# Edits to a minibinder against SecB

Target, the bacterial preprotein translocase subunit SecB: MKISPLQLVHLAFRRVHVAVDVDHMEVAQQDGADAHSMLEGVLIKSEVGVTLLEEDDPRGVPYLVTLRVCIDNVHGEDDRDRRFSPYLIDIEAGGKIVLGKGSERLGDPEDLIAVNGPALLWSAIRDQVANLTARMPLGYAMLPSVNFFDLKKARPAPPIPAPESALAAPVTKRKRASKAATPQP

Starting binder, 66 residues: SDELEIEEQYIEDFKLKGGDDKYRLEITKFKDINLIAIRLSRYDENGKLKLLHMRYILEFIDGDDN

In the starting model, the binder's fourth strand paired with the target strand spanning G41 to L52. Binder side chains also reached target V48, A114, L151 and A154 near the middle of this pairing, and I44, W122 and P144 toward one end.

All structures and outcomes came from computation, with interface scores standing in for experiments. Each variant was compared with the parent sequence, the best design up to that point. Edited residues are always the binder's.

## K22Y/R39L/E45Q/E59P

R39 formed a salt bridge with target E110, E59 lay against target K45, and K22 and E45 had no stable partners. The variant was inferior by the score. Y22 reached target L167 and L39 reached P156, but the bridge vanished and P59 only grazed the target strand. Proline, lacking an amide hydrogen, may have disturbed the pairing strand.

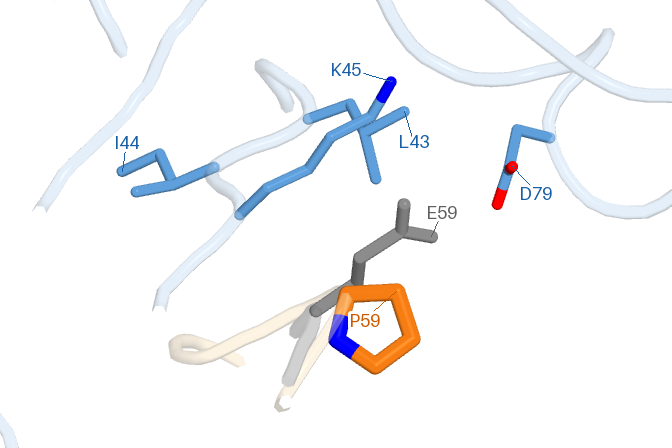
E59P near target L43, I44, K45 and D79, with the old side chain gray, the new one orange and target residues blue. The close-ups each come from a single predicted structure, whose polar contacts are dashed; the text follows the consensus of the predictions, so the two can differ.

## L35F/R42Y/D44M

L35 touched target L151, R42 bridged to target E54, and D44 had no partner. The score was essentially unchanged. F35 added target A154, while Y42 and M44 made no lasting contact. Either the bridge mattered little or the added packing offset its loss.

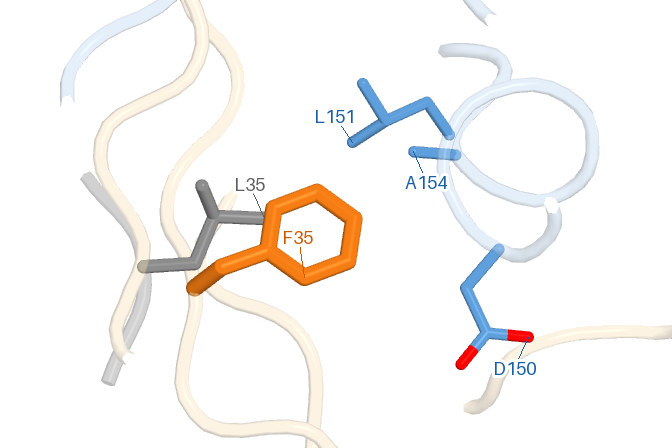
L35F beside target D150, L151 and A154.

## K50Q

K50 only brushed target E110. This edit left the score level. Q50 rested on target L52, apparently to little benefit.

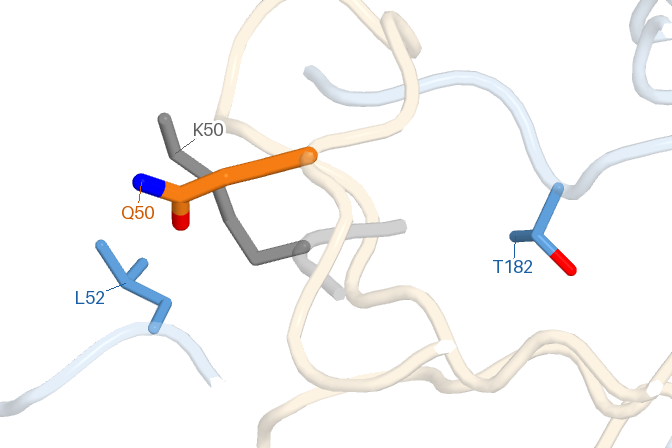
K50Q with target L52 and T182.

## K50N/L51N/M54F/L58I

Beside the weakly engaged K50, L51 contacted target E110, M54 packed against V50, E110 and A114, and L58 against S46. By the score, this combination was inferior. The binder adopted a different pose, in which I58 reached target L151 and A154, F54 kept only its backbone pairing, and both asparagines were largely detached. The rearrangement obscured individual effects.

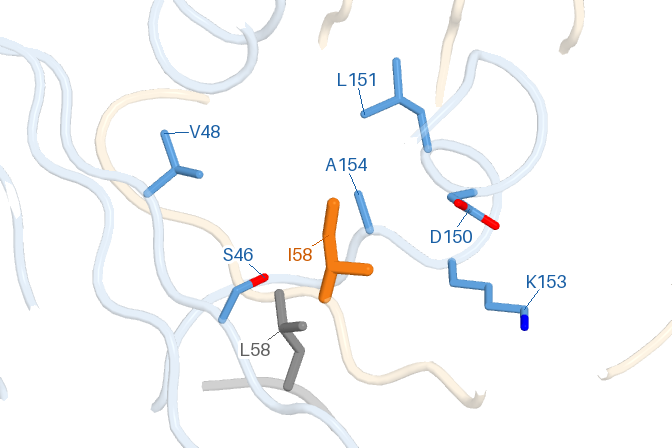
L58I among target S46, V48, L151 and A154.

## D21N

Loop residue D21 made no regular target contact. Removing its charge made no appreciable difference, consistent with N21 also staying clear of the target.

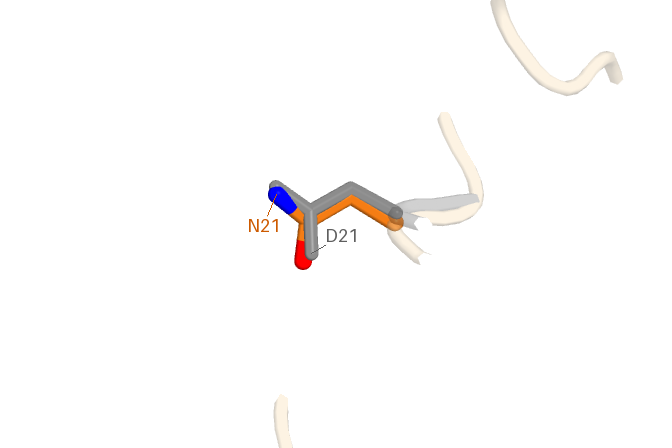
D21N, with the old binder overlaid on the new pose and no target residue close enough to draw.

## D44R/K50Q/Y56R/I61R

Y56 packed against target V48, A114, L151 and A154, and I61 against G41, V42, L43 and R82. D44 and K50 had little or no contact. The variant was inferior by the score, and no reliable pose emerged. Placing arginines against two largely nonpolar surfaces was a plausible cause.

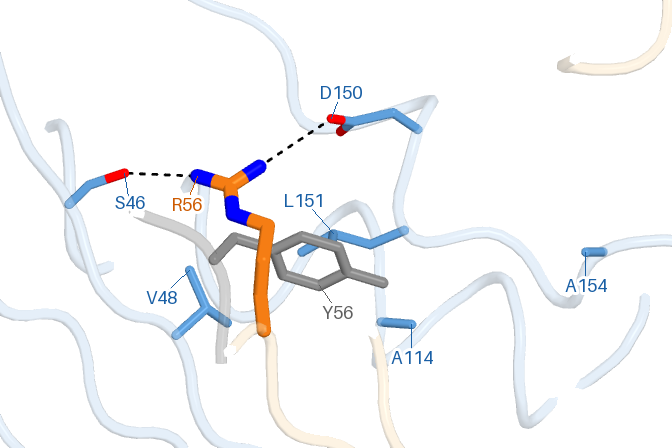
Y56R with target V48, A114, L151 and A154.

## I6L/R39H/L52S/H53I

R39 bridged to target E110, binder L52 paired with target L52, H53 hydrogen-bonded to target V50 and T51, and I6 had no partner. The result was comparable to the parent sequence. I53 lost those hydrogen bonds, but S52 gained one to target E110 and H39 met P156, so gains and losses may have cancelled.

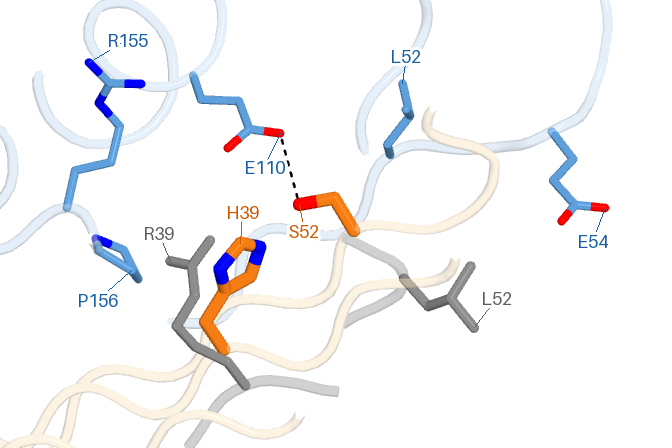
L52S and R39H near target L52, E110 and P156.

## L4F/E45N/Y56K

L4 touched target K153 and A154, Y56 covered the nonpolar patch around target V48, and E45 was unengaged. The score placed this variant as inferior. F4 moved to target D150. K56 kept the backbone pairing and hydrogen-bonded to target L151, but stopped packing against V48, A114 and A154, a likely cost of losing the ring.

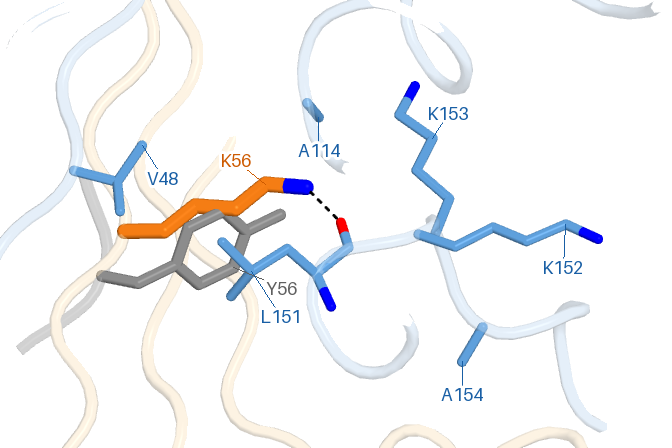
Y56K among target V48, A114, L151 and A154.

## D21K/Y56F/L58Y/I61P

Y56, L58 and I61 lay along the target strand at V48, S46 and G41 to L43, respectively, while D21 had no partner. The score barely moved. F56 and Y58 preserved their predecessors' contacts, whereas P61 lost them. The hydroxyl at 56 appeared dispensable.

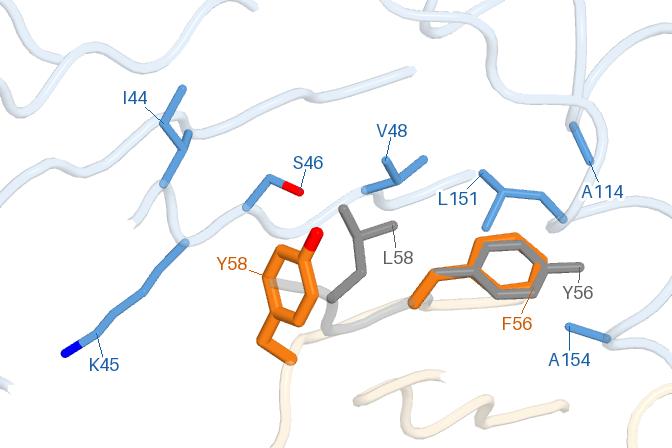
Y56F and L58Y along target S46, V48, L151 and A154.

## D21Q/E45K/M54Q

Of these residues, only M54 engaged the target, at V50, E110 and A114. The variant scored on a par with the parent sequence. Q54 gave up the packing but retained its backbone bond to target V50, suggesting that the pairing mattered more here.

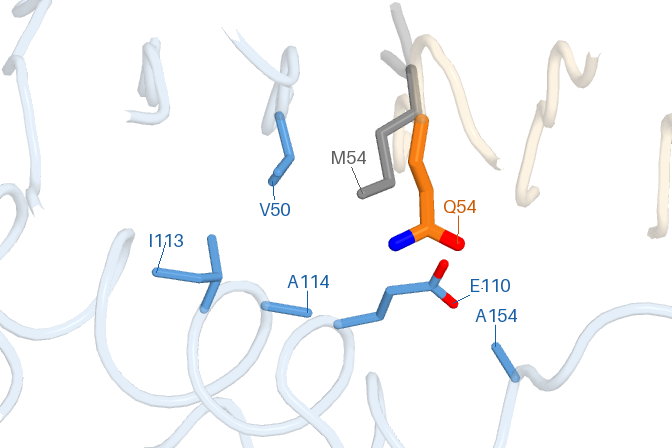
M54Q near target V50, E110 and A114.

## L4F

L4 rested on target K153 and A154. Alone, this edit was superior by the score, and the variant became the parent sequence. F4 packed against target D150 and K153, and a shifted pose brought binder L35 onto target A154. The broader ring probably covered this helical surface better. The result also pointed to Y56K as the likely liability in L4F/E45N/Y56K.

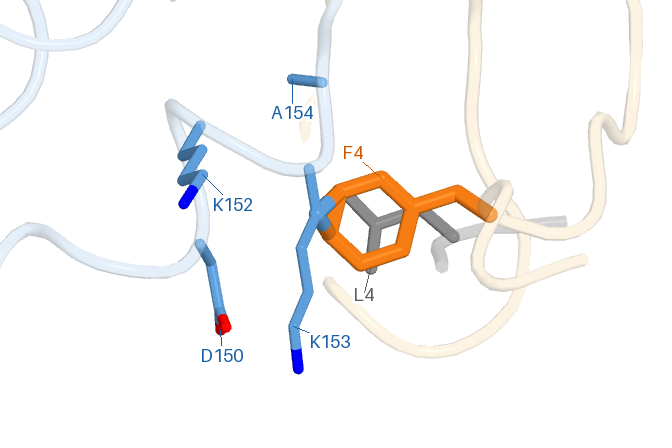
L4F near target D150, K153 and A154, with the old binder overlaid on the new pose.

## L51P/D62Y/D64E

In the new parent sequence, D62 only grazed target G41 and R82, and L51 and D64 had no stable contacts. The variant proved superior by the score and was carried forward. Y62 packed against target L39, E40, I44 and P144, hydrogen-bonded to the H36 backbone, and paired with G41 and V42. P51 met target E110, and E64 bridged to R82. Anchoring both ends of the strand probably helped, although no edit was isolated.

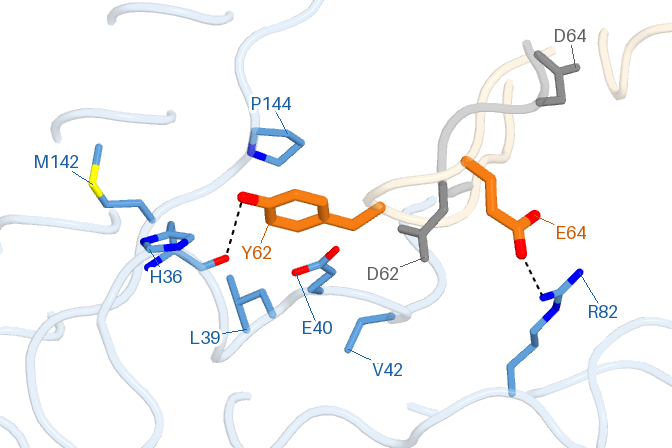
D62Y and D64E near target H36, L39, R82 and P144, with the old binder overlaid on the new pose.

## Y56R

Y56 now packed against target V48, A114 and L151. Arginine was inferior by the score. R56 hydrogen-bonded to the backbone of target L151 and A154 but lost the packing. Polar bonds apparently could not replace a ring on this nonpolar patch.

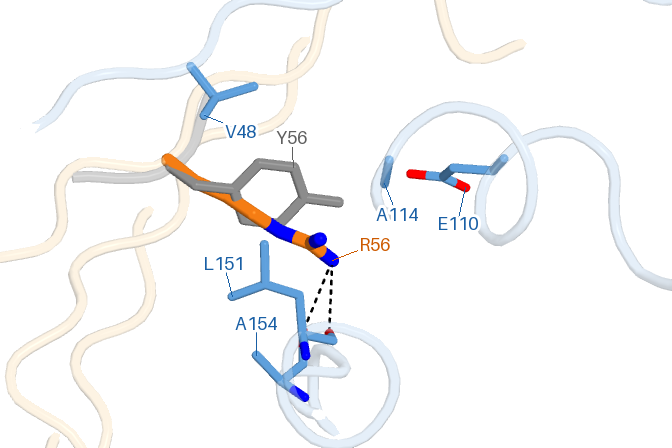
Y56R among target V48, A114, L151 and A154.

## N34K/R39I/Y56F/N66Q

R39 contacted target E110 and P156, Y56 occupied its nonpolar patch, and neither asparagine had a partner. This set was superior by the score and became the parent sequence. K34 bridged to target D79, I39 exchanged the E110 bridge for packing against R155 and P156, and F56 touched V48, L151 and A154. Q66 remained free. The new charge pair and the nonpolar packing may both have contributed.

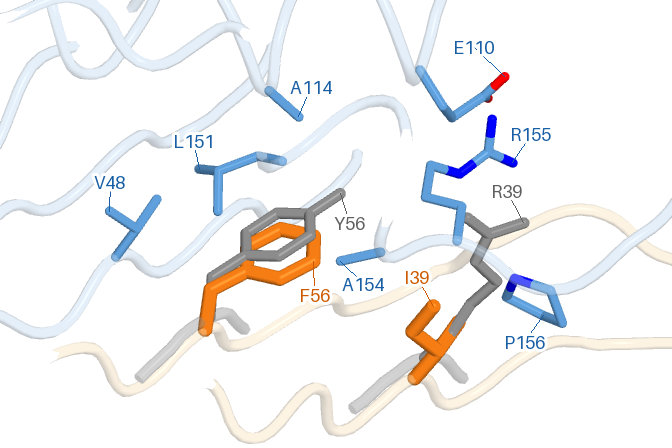
Y56F and R39I with target V48, L151, A154, R155 and P156.

## E5A/R24M/H53Y/Y62E

H53 hydrogen-bonded to target T51, and Y62 packed widely, including against H36, L143 and P144. E5 and R24 had little or no contact. The outcome was inferior by the score. Y53 lost the hydrogen bond, while E62 kept the strand pairing but no longer packed against target H36 or L143. Either loss could have been responsible.

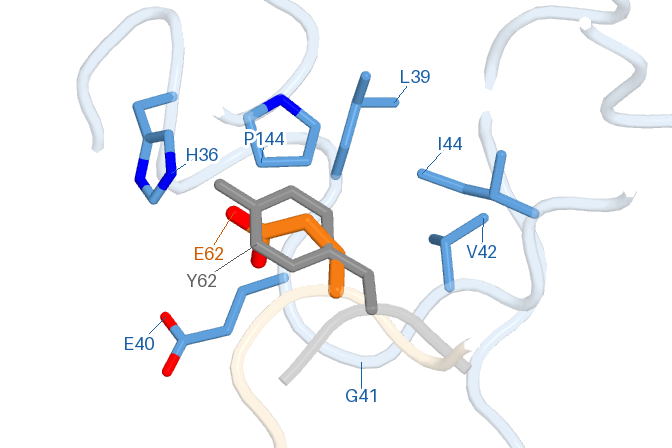
Y62E among target H36, L39, I44 and P144.

## F4L/P51L/F56Y/I61T

F4 touched target D150 and K153, P51 touched E110, F56 the V48 patch, and I61 G41 to L43 and R82. The variant scored as inferior to the parent sequence. L4 left target D150, and T61 traded V42 and L43 for a hydrogen bond to R82. L51 and Y56 kept the existing contacts. Reversing the favorable L4F edit probably contributed.

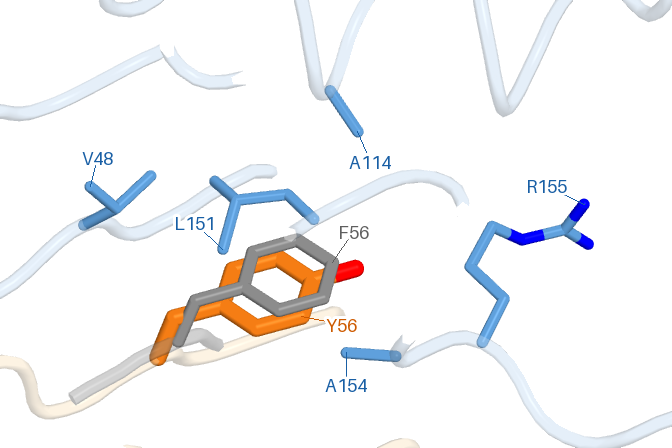
F56Y with target V48, L151 and A154.

## I11G/D13N/F56Y/E59R

I11 and D13 brushed target V171 and L167, F56 covered the V48 patch, and E59 lay on target K45 near the like-charged D79. By the score, the variant was inferior. R59 bridged to target D79 and Y56 kept its packing, but binder K34 lost its own bridge and F4 its packing. Competition for D79, or a first strand loosened by glycine, could explain this.

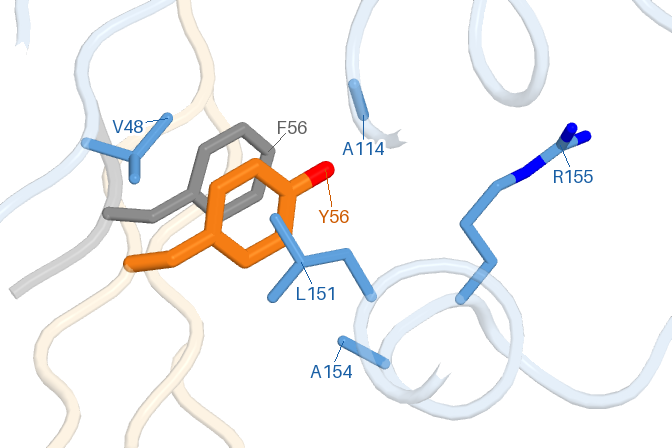
F56Y beside target V48, A114, L151 and A154.

## Final design

The best design carried L4F/N34K/R39I/L51P/Y56F/D62Y/D64E/N66Q. It was far superior to the start by the score, with a confidently predicted interface.

Final sequence: SDEFEIEEQYIEDFKLKGGDDKYRLEITKFKDIKLIAIILSRYDENGKLKPLHMRFILEFIYGEDQ

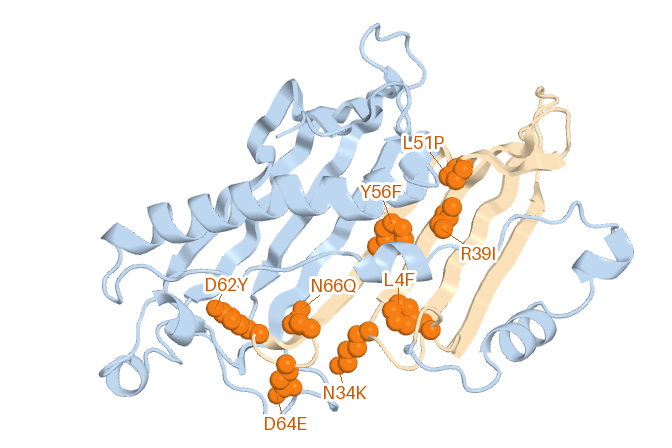
The final complex, with the target pale blue, the binder pale orange and side chains that differ from the start as orange spheres.

## What the target favors

The predictions favored a binder strand that paired with target G41 to L52 through positions 52, 54, 56, 58, 60 and 62. Along it, they favored an aromatic ring at 56 against target V48, L151 and A154, and tyrosine at 62 near H36, L39 and P144. Binder F60, never edited, covered target I44, W122 and V146.

Outside the strand, phenylalanine at 4, against target D150 and K153, was the only gain shown by a single edit. Binder K34 and E64, opposite target D79 and R82, and the nonpolar I39 and P51 were favored only within combinations.

The clearest thing to avoid was a long, positively charged side chain at 56, even one that formed hydrogen bonds. Proline or arginine at 59 and glutamate at 62 appeared only in inferior combinations and remained suspect. Edits at the non-contacting position 21 brought no predicted benefit.